User: The target is nicotinamide riboside kinase 1 from Ixodidae: MLNNWMFVGVSGVTNGGKTSLVNHLRKAFEGCVVLHQDDFFRSKFDPKHEMITELNHANWEALSSVDWDALMDAVTACTSRQPSGLRLLIIDGHIIFNNPRLNELFDKRYFFTLPREECYARRLTRTYDPADVPGYFDKVVWPMYIKNLQEIKDAHIDVTYLDGTHDMGELHKTVLQDLRGFLEGRNGRC

The starting minibinder is: SFKGMTPEQRVRTFIARLRQINADDDAGRVEGAARGRAELPASGRYLPDEVQRRILRILLGREKV

Advisor: All structures and outcomes discussed here are computed predictions, and none has been measured in an experiment.

User: What does the swap Leu60Phe do, in the binder's third helix?

Advisor: It is predicted to weaken binding. Leu60 nestles against the target's Trp5, Thr79 and Leu105, whereas the phenylalanine variant cannot be placed reliably. Both side chains are hydrophobic, so the trouble may be the ring's bulk and rigidity. The starting design remains the incumbent, the best so far.

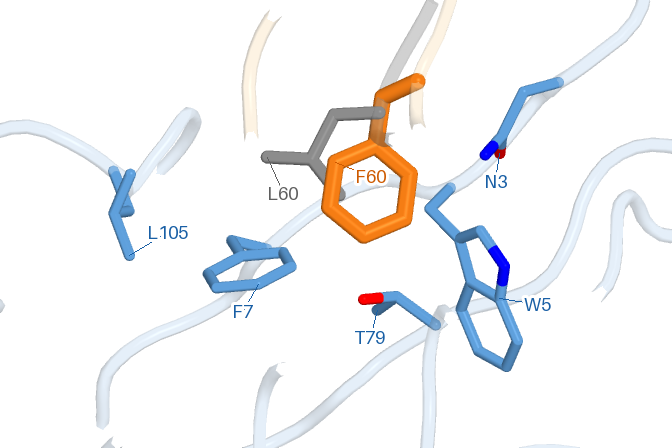
Leu60Phe overlaid on the earlier pose, with the old side chain gray, the new one orange, and target residues including Trp5, Thr79 and Leu105 blue. These views use one predicted model apiece and draw its polar contacts as dashes; a bond that most other predictions lack is treated as absent in the text.

User: And Gln52Asn, in the same helix?

Advisor: Predicted binding is essentially unchanged, so the swap is not kept. Gln52 hydrogen-bonds to the target's Arg101, which the shorter asparagine only grazes. A backbone hydrogen bond from binder Asn22 to target Arg81 also disappears, suggesting that neither bond is critical.

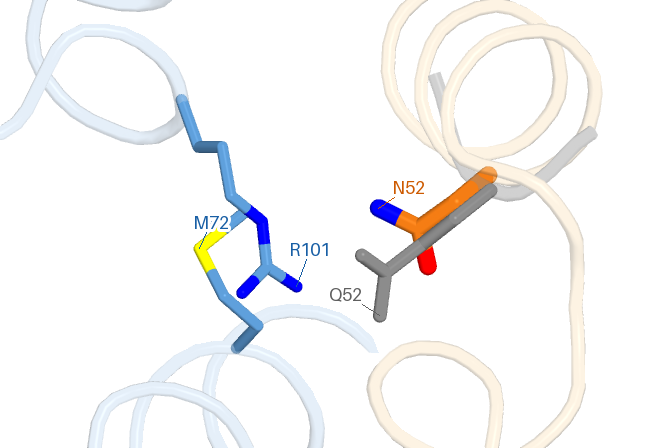
Gln52Asn beside the target's Met72 and Arg101.

User: What about Leu18Phe with Asn22His, in the first helix?

Advisor: The pair is predicted to weaken binding, and the incumbent stays. Leu18 rests against the target's Ser80, while Asn22 hydrogen-bonds to that serine's backbone and to neighboring Arg81. Two rings may fit this target loop poorly, but the variant's placement is uncertain and neither swap can be blamed alone.

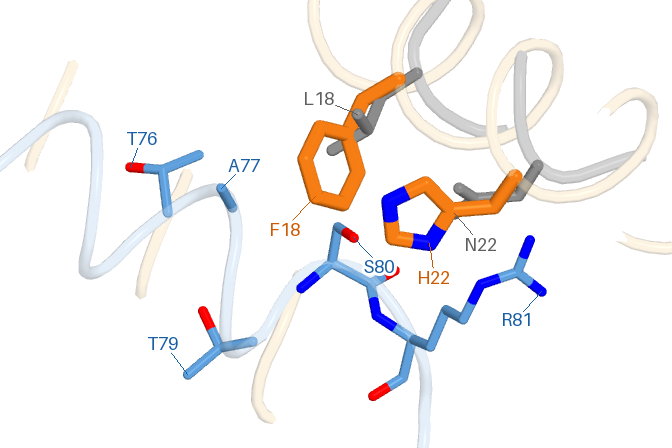
Leu18Phe and Asn22His overlaid on the earlier pose, near the target's Ser80 and Arg81.

User: How does Gly61Gln fare, in the loop after the third helix?

Advisor: This step is predicted to weaken binding, so glycine stays. Gly61 has no lasting contact with the target and the variant has no dependable pose, so contacts do not explain the result. The loop may need backbone angles that glycine adopts most easily.

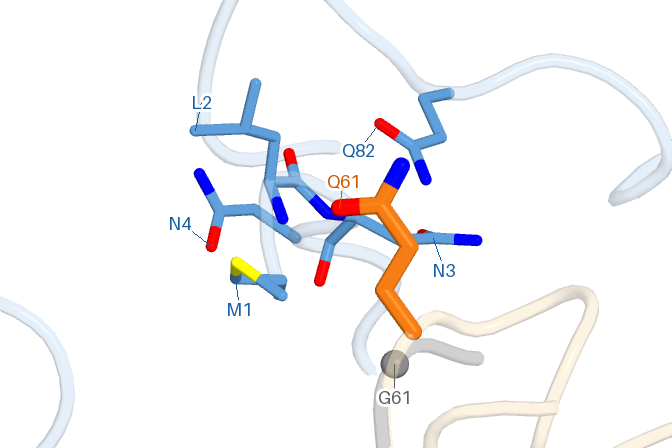
Gly61Gln overlaid on the earlier pose, near the target's Asn3, Asn4 and Gln82.

User: What if Arg45Gln, in the second helix, comes with Arg62Pro in that loop?

Advisor: Together they are predicted to weaken binding, and both are dropped. Arg45 forms a salt bridge with the target's Asp73. Arg62 forms one with target Asp107 and hydrogen-bonds to the backbone of target Leu105. No clear binding mode emerges for the variant. Losing either positive charge could matter, as could proline's restricted backbone.

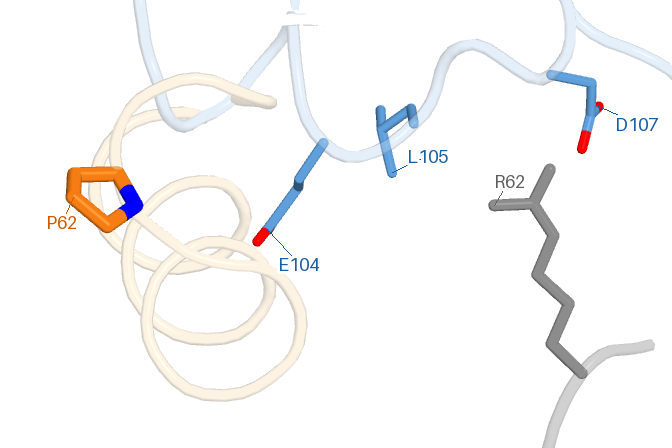
Arg62Pro overlaid on the earlier pose, near the target's Glu104, Leu105 and Asp107.

User: And Arg62Val alone?

Advisor: It too is predicted to weaken binding, leaving the incumbent in place. The new contacts are uncertain, but a short, uncharged valine cannot form the salt bridge to the target's Asp107. This points to position 62 mattering in its own right.

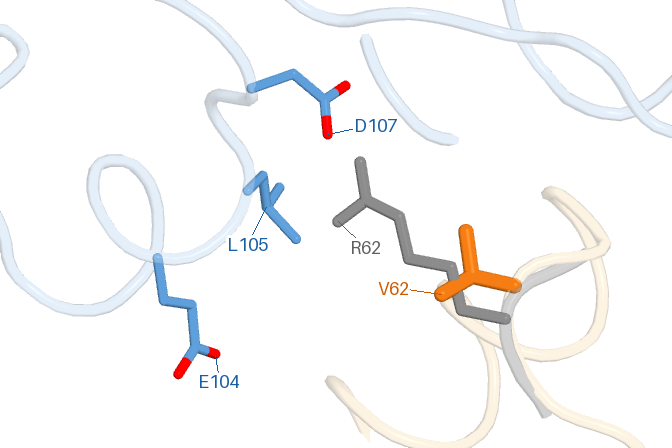
Arg62Val overlaid on the earlier pose, near the target's Leu105 and Asp107.

User: What does Arg53Val do, in the third helix?

Advisor: The swap is predicted to strengthen binding, and this variant becomes the incumbent. Valine gives up a salt bridge with the target's Glu104 but still lies against that residue, and now against target Arg101 too. Binder Asp49 also settles against Arg101, and binder Gln52 against target Met72. Removing a positive charge near Arg101 plausibly permits closer packing that outweighs the lost bridge.

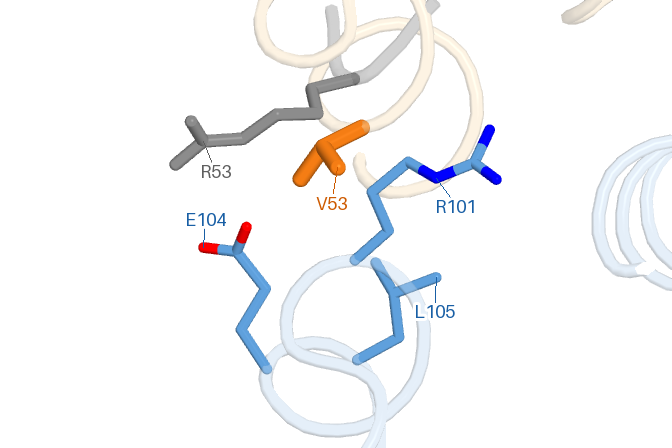
Arg53Val beside the target's Arg101, Glu104 and Leu105.

User: On that background, what about Asn22Trp in the first helix with Leu56His in the third?

Advisor: They are predicted to weaken binding sharply, and neither is kept. Leu56 sits against the target's Val75, Thr76 and Leu105, a largely nonpolar patch that may suit polar histidine badly. Tryptophan may also disrupt Asn22's hydrogen bonds to target Ser80 and Arg81. The variant has no trustworthy pose, and the two effects cannot be separated.

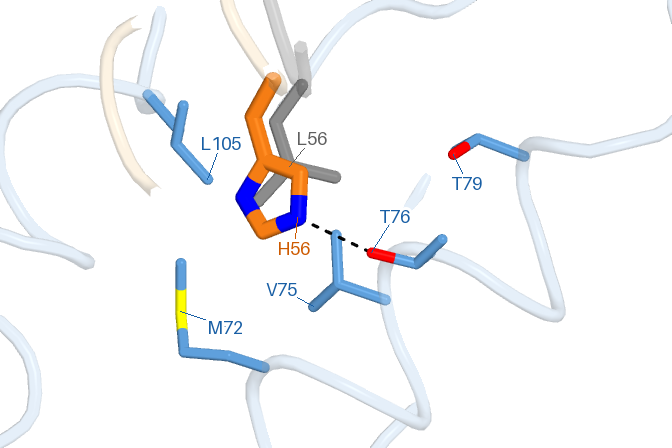
Leu56His beside the target's Val75, Thr76 and Leu105.

User: How about Gln52Tyr?

Advisor: Binding is predicted to weaken greatly, so the incumbent holds. Gln52 touches the target's Met72 and hydrogen-bonds to its Arg101, while tyrosine's contacts are unresolved. Since the smaller asparagine is tolerated in the starting design, crowding seems a likelier cause than a lost hydrogen bond.

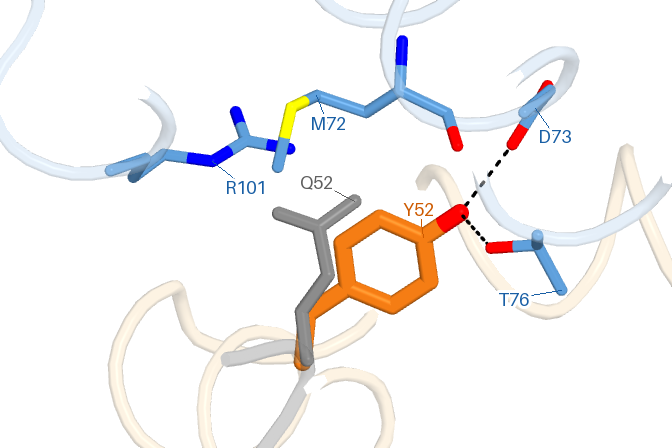
Gln52Tyr beside the target's Met72, Thr76 and Arg101.

User: What happens with Asp26Pro, in the first helix, plus Arg62Tyr?

Advisor: This step is predicted to weaken binding severely and is set aside. Asp26 pairs with the target's Arg81, and Arg62 with its Asp107, while now also hydrogen-bonding to the backbone of target Trp5. The variant cannot be positioned with confidence. Each swap removes a complementary charge, and proline may distort the helix as well.

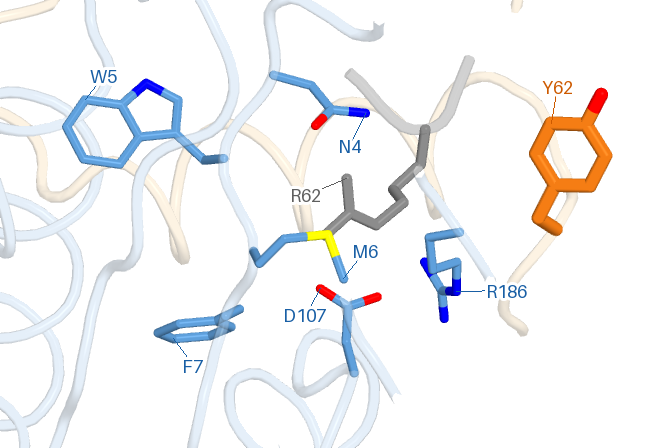
Arg62Tyr overlaid on the earlier pose, near the target's Trp5, Asp107 and Arg186.

User: And Arg62Val, now with Val53 present?

Advisor: Here it is predicted to weaken binding by a wide margin, so arginine stays. Again no reliable pose results. Valine would relieve Arg62's possible repulsion from the target's nearby Arg186, but that apparently cannot repay losing the salt bridge to target Asp107.

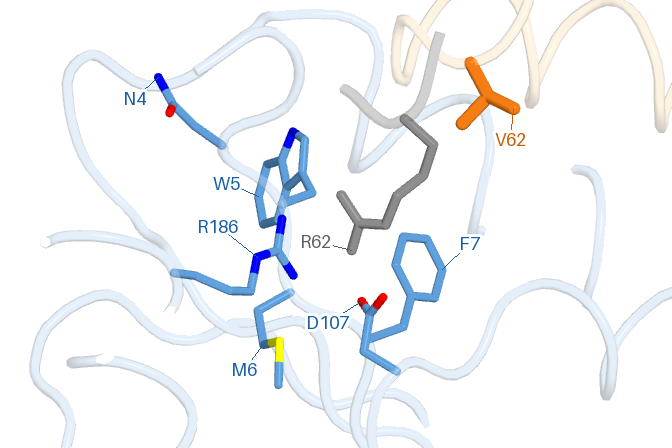
Arg62Val beside the target's Trp5, Asp107 and Arg186.

User: What does Asp49Thr do, in the third helix?

Advisor: It is predicted to weaken binding and is not carried forward. Asp49 both lies against the target's Arg101 and forms a salt bridge with it. Threonine preserves the packing but loses the bridge, which suggests that the negative charge matters.

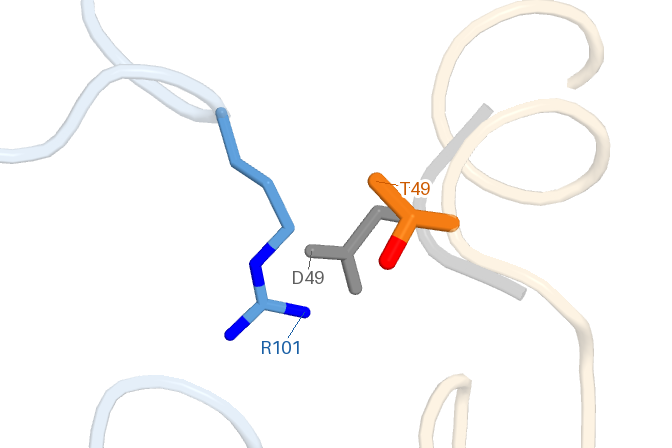
Asp49Thr beside the target's Arg101.

User: How does Arg62Lys fare?

Advisor: Lysine is predicted to strengthen binding, and it joins Val53 in the incumbent. It keeps the salt bridge to the target's Asp107, while its hydrogen bond moves from the backbone of target Trp5 to that of Leu105. Target Arg186 is still close, so the like-charge pairing persists. Lysine's compact amino group may simply deliver the charge with a better fit.

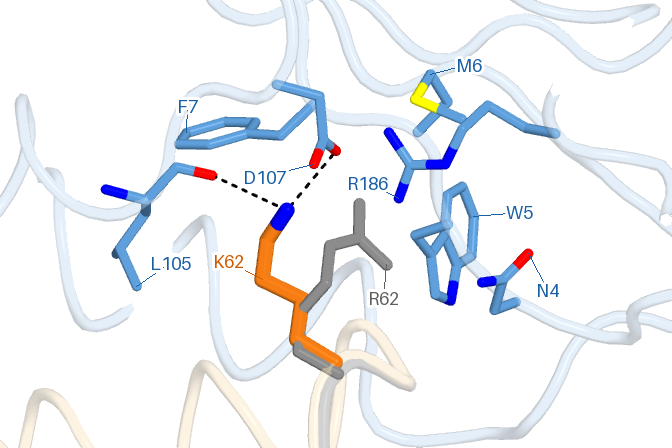
Arg62Lys beside the target's Trp5, Leu105, Asp107 and Arg186.

User: What about Asp49Tyr with Lys62Ser?

Advisor: The combination is predicted to weaken binding greatly, and the incumbent stands. Where this variant sits is unclear, but neutral side chains cannot maintain the salt bridges to the target's Arg101 and Asp107. That agrees with the single swaps at these positions, though each one's share here is unknown.

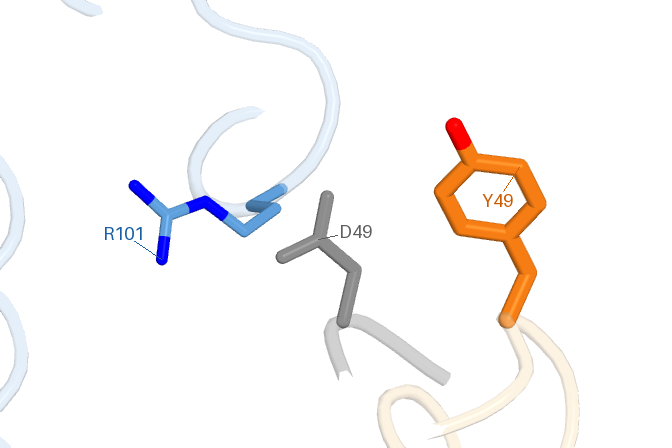
Asp49Tyr overlaid on the earlier pose, near the target's Arg101.

User: And Ala42Ser, in the second helix, with Asp49Gly?

Advisor: Binding is predicted to weaken sharply, so both are discarded. Ala42 only brushes the target's Asp73, whereas Asp49 pairs with its Arg101. Glycine removes that charge and tends to destabilize helices. That is a plausible cause, but the variant lacks a credible pose, and serine may contribute.

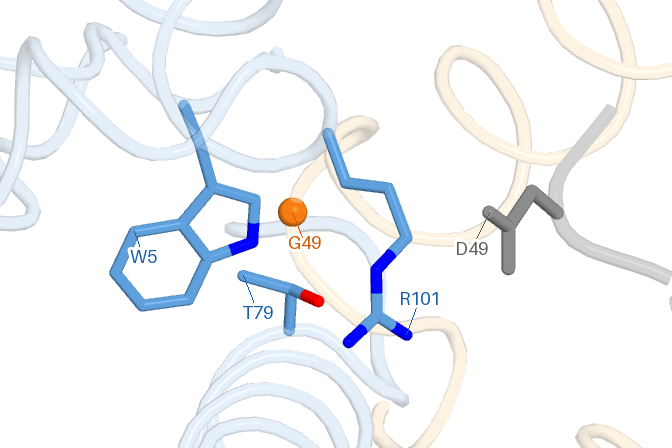
Asp49Gly overlaid on the earlier pose, with the target's Trp5, Thr79 and Arg101.

User: What do Pro41Leu and Gly44Phe do, both in the second helix?

Advisor: They are predicted to strengthen binding greatly, and both enter the incumbent. Pro41 has no stable target contact, and Gly44 only skims the surface. Now Leu41 rests on the target's Ala77 and Phe44 on its Thr76. Binder Arg37 gains a hydrogen bond to target Ser80, though it nears the like-charged Arg81. Meanwhile binder Phe14 leaves Thr76, and binder Asn22 and Ser43 lose backbone hydrogen bonds to target Arg81 and Asp73, respectively.

The new hydrophobic packing probably outweighs those losses, and replacing proline and glycine may steady the helix. Neither swap can be credited alone.

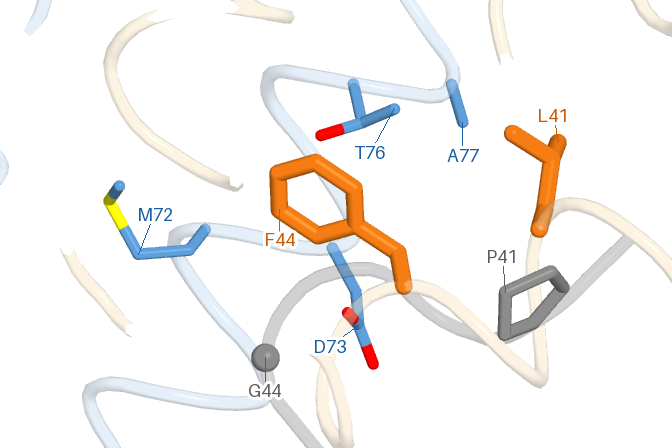
Pro41Leu and Gly44Phe near the target's Thr76 and Ala77, with the old binder overlaid on the new pose.

User: Which design is best overall?

Advisor: The one carrying Pro41Leu, Gly44Phe, Arg53Val and Arg62Lys: SFKGMTPEQRVRTFIARLRQINADDDAGRVEGAARGRAELLASFRYLPDEVQVRILRILLGKEKV

It is predicted to bind far more strongly than the starting design, and its interface is modelled with confidence.

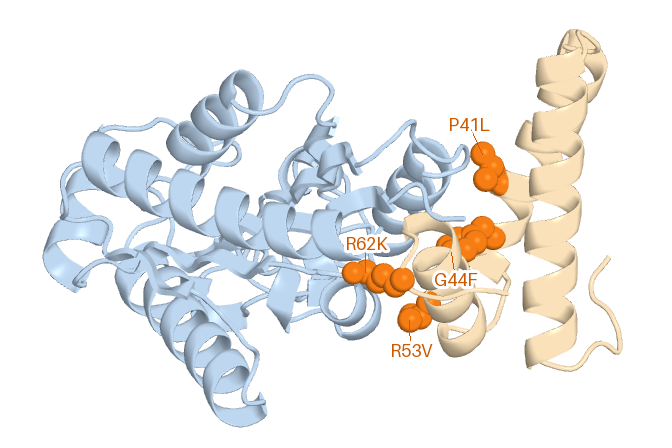
The whole final complex, with the target pale blue, the binder pale orange, and side chains that differ from the start as orange spheres.

User: What does this target want from a binder?

Advisor: The predictions favor a hydrophobic center. On the binder, Leu41 and Phe44 together cover the target's Ala77 and Thr76, Leu56 meets its Val75, Thr76 and Leu105, and Leu60 meets its Trp5, Phe7 and Leu105. At binder position 53, a small nonpolar valine is preferred to arginine.

Around that center, they favor complementary charges. The clearest cases are a negative residue at binder position 49 for target Arg101, and a positive one at 62, preferably lysine, for target Asp107. Binder Arg45 pairs with target Asp73, and binder Asn22, Asp25 and Asp26 engage target Arg81, though no step isolates their value.

The predictions argue against neutralizing binder positions 49 or 62, putting aromatic rings at 52 or 60, and replacing Gly61 with glutamine. Paired swaps suggest, less firmly, avoiding rings at 18 and 22, proline at 26 and a polar side chain at 56.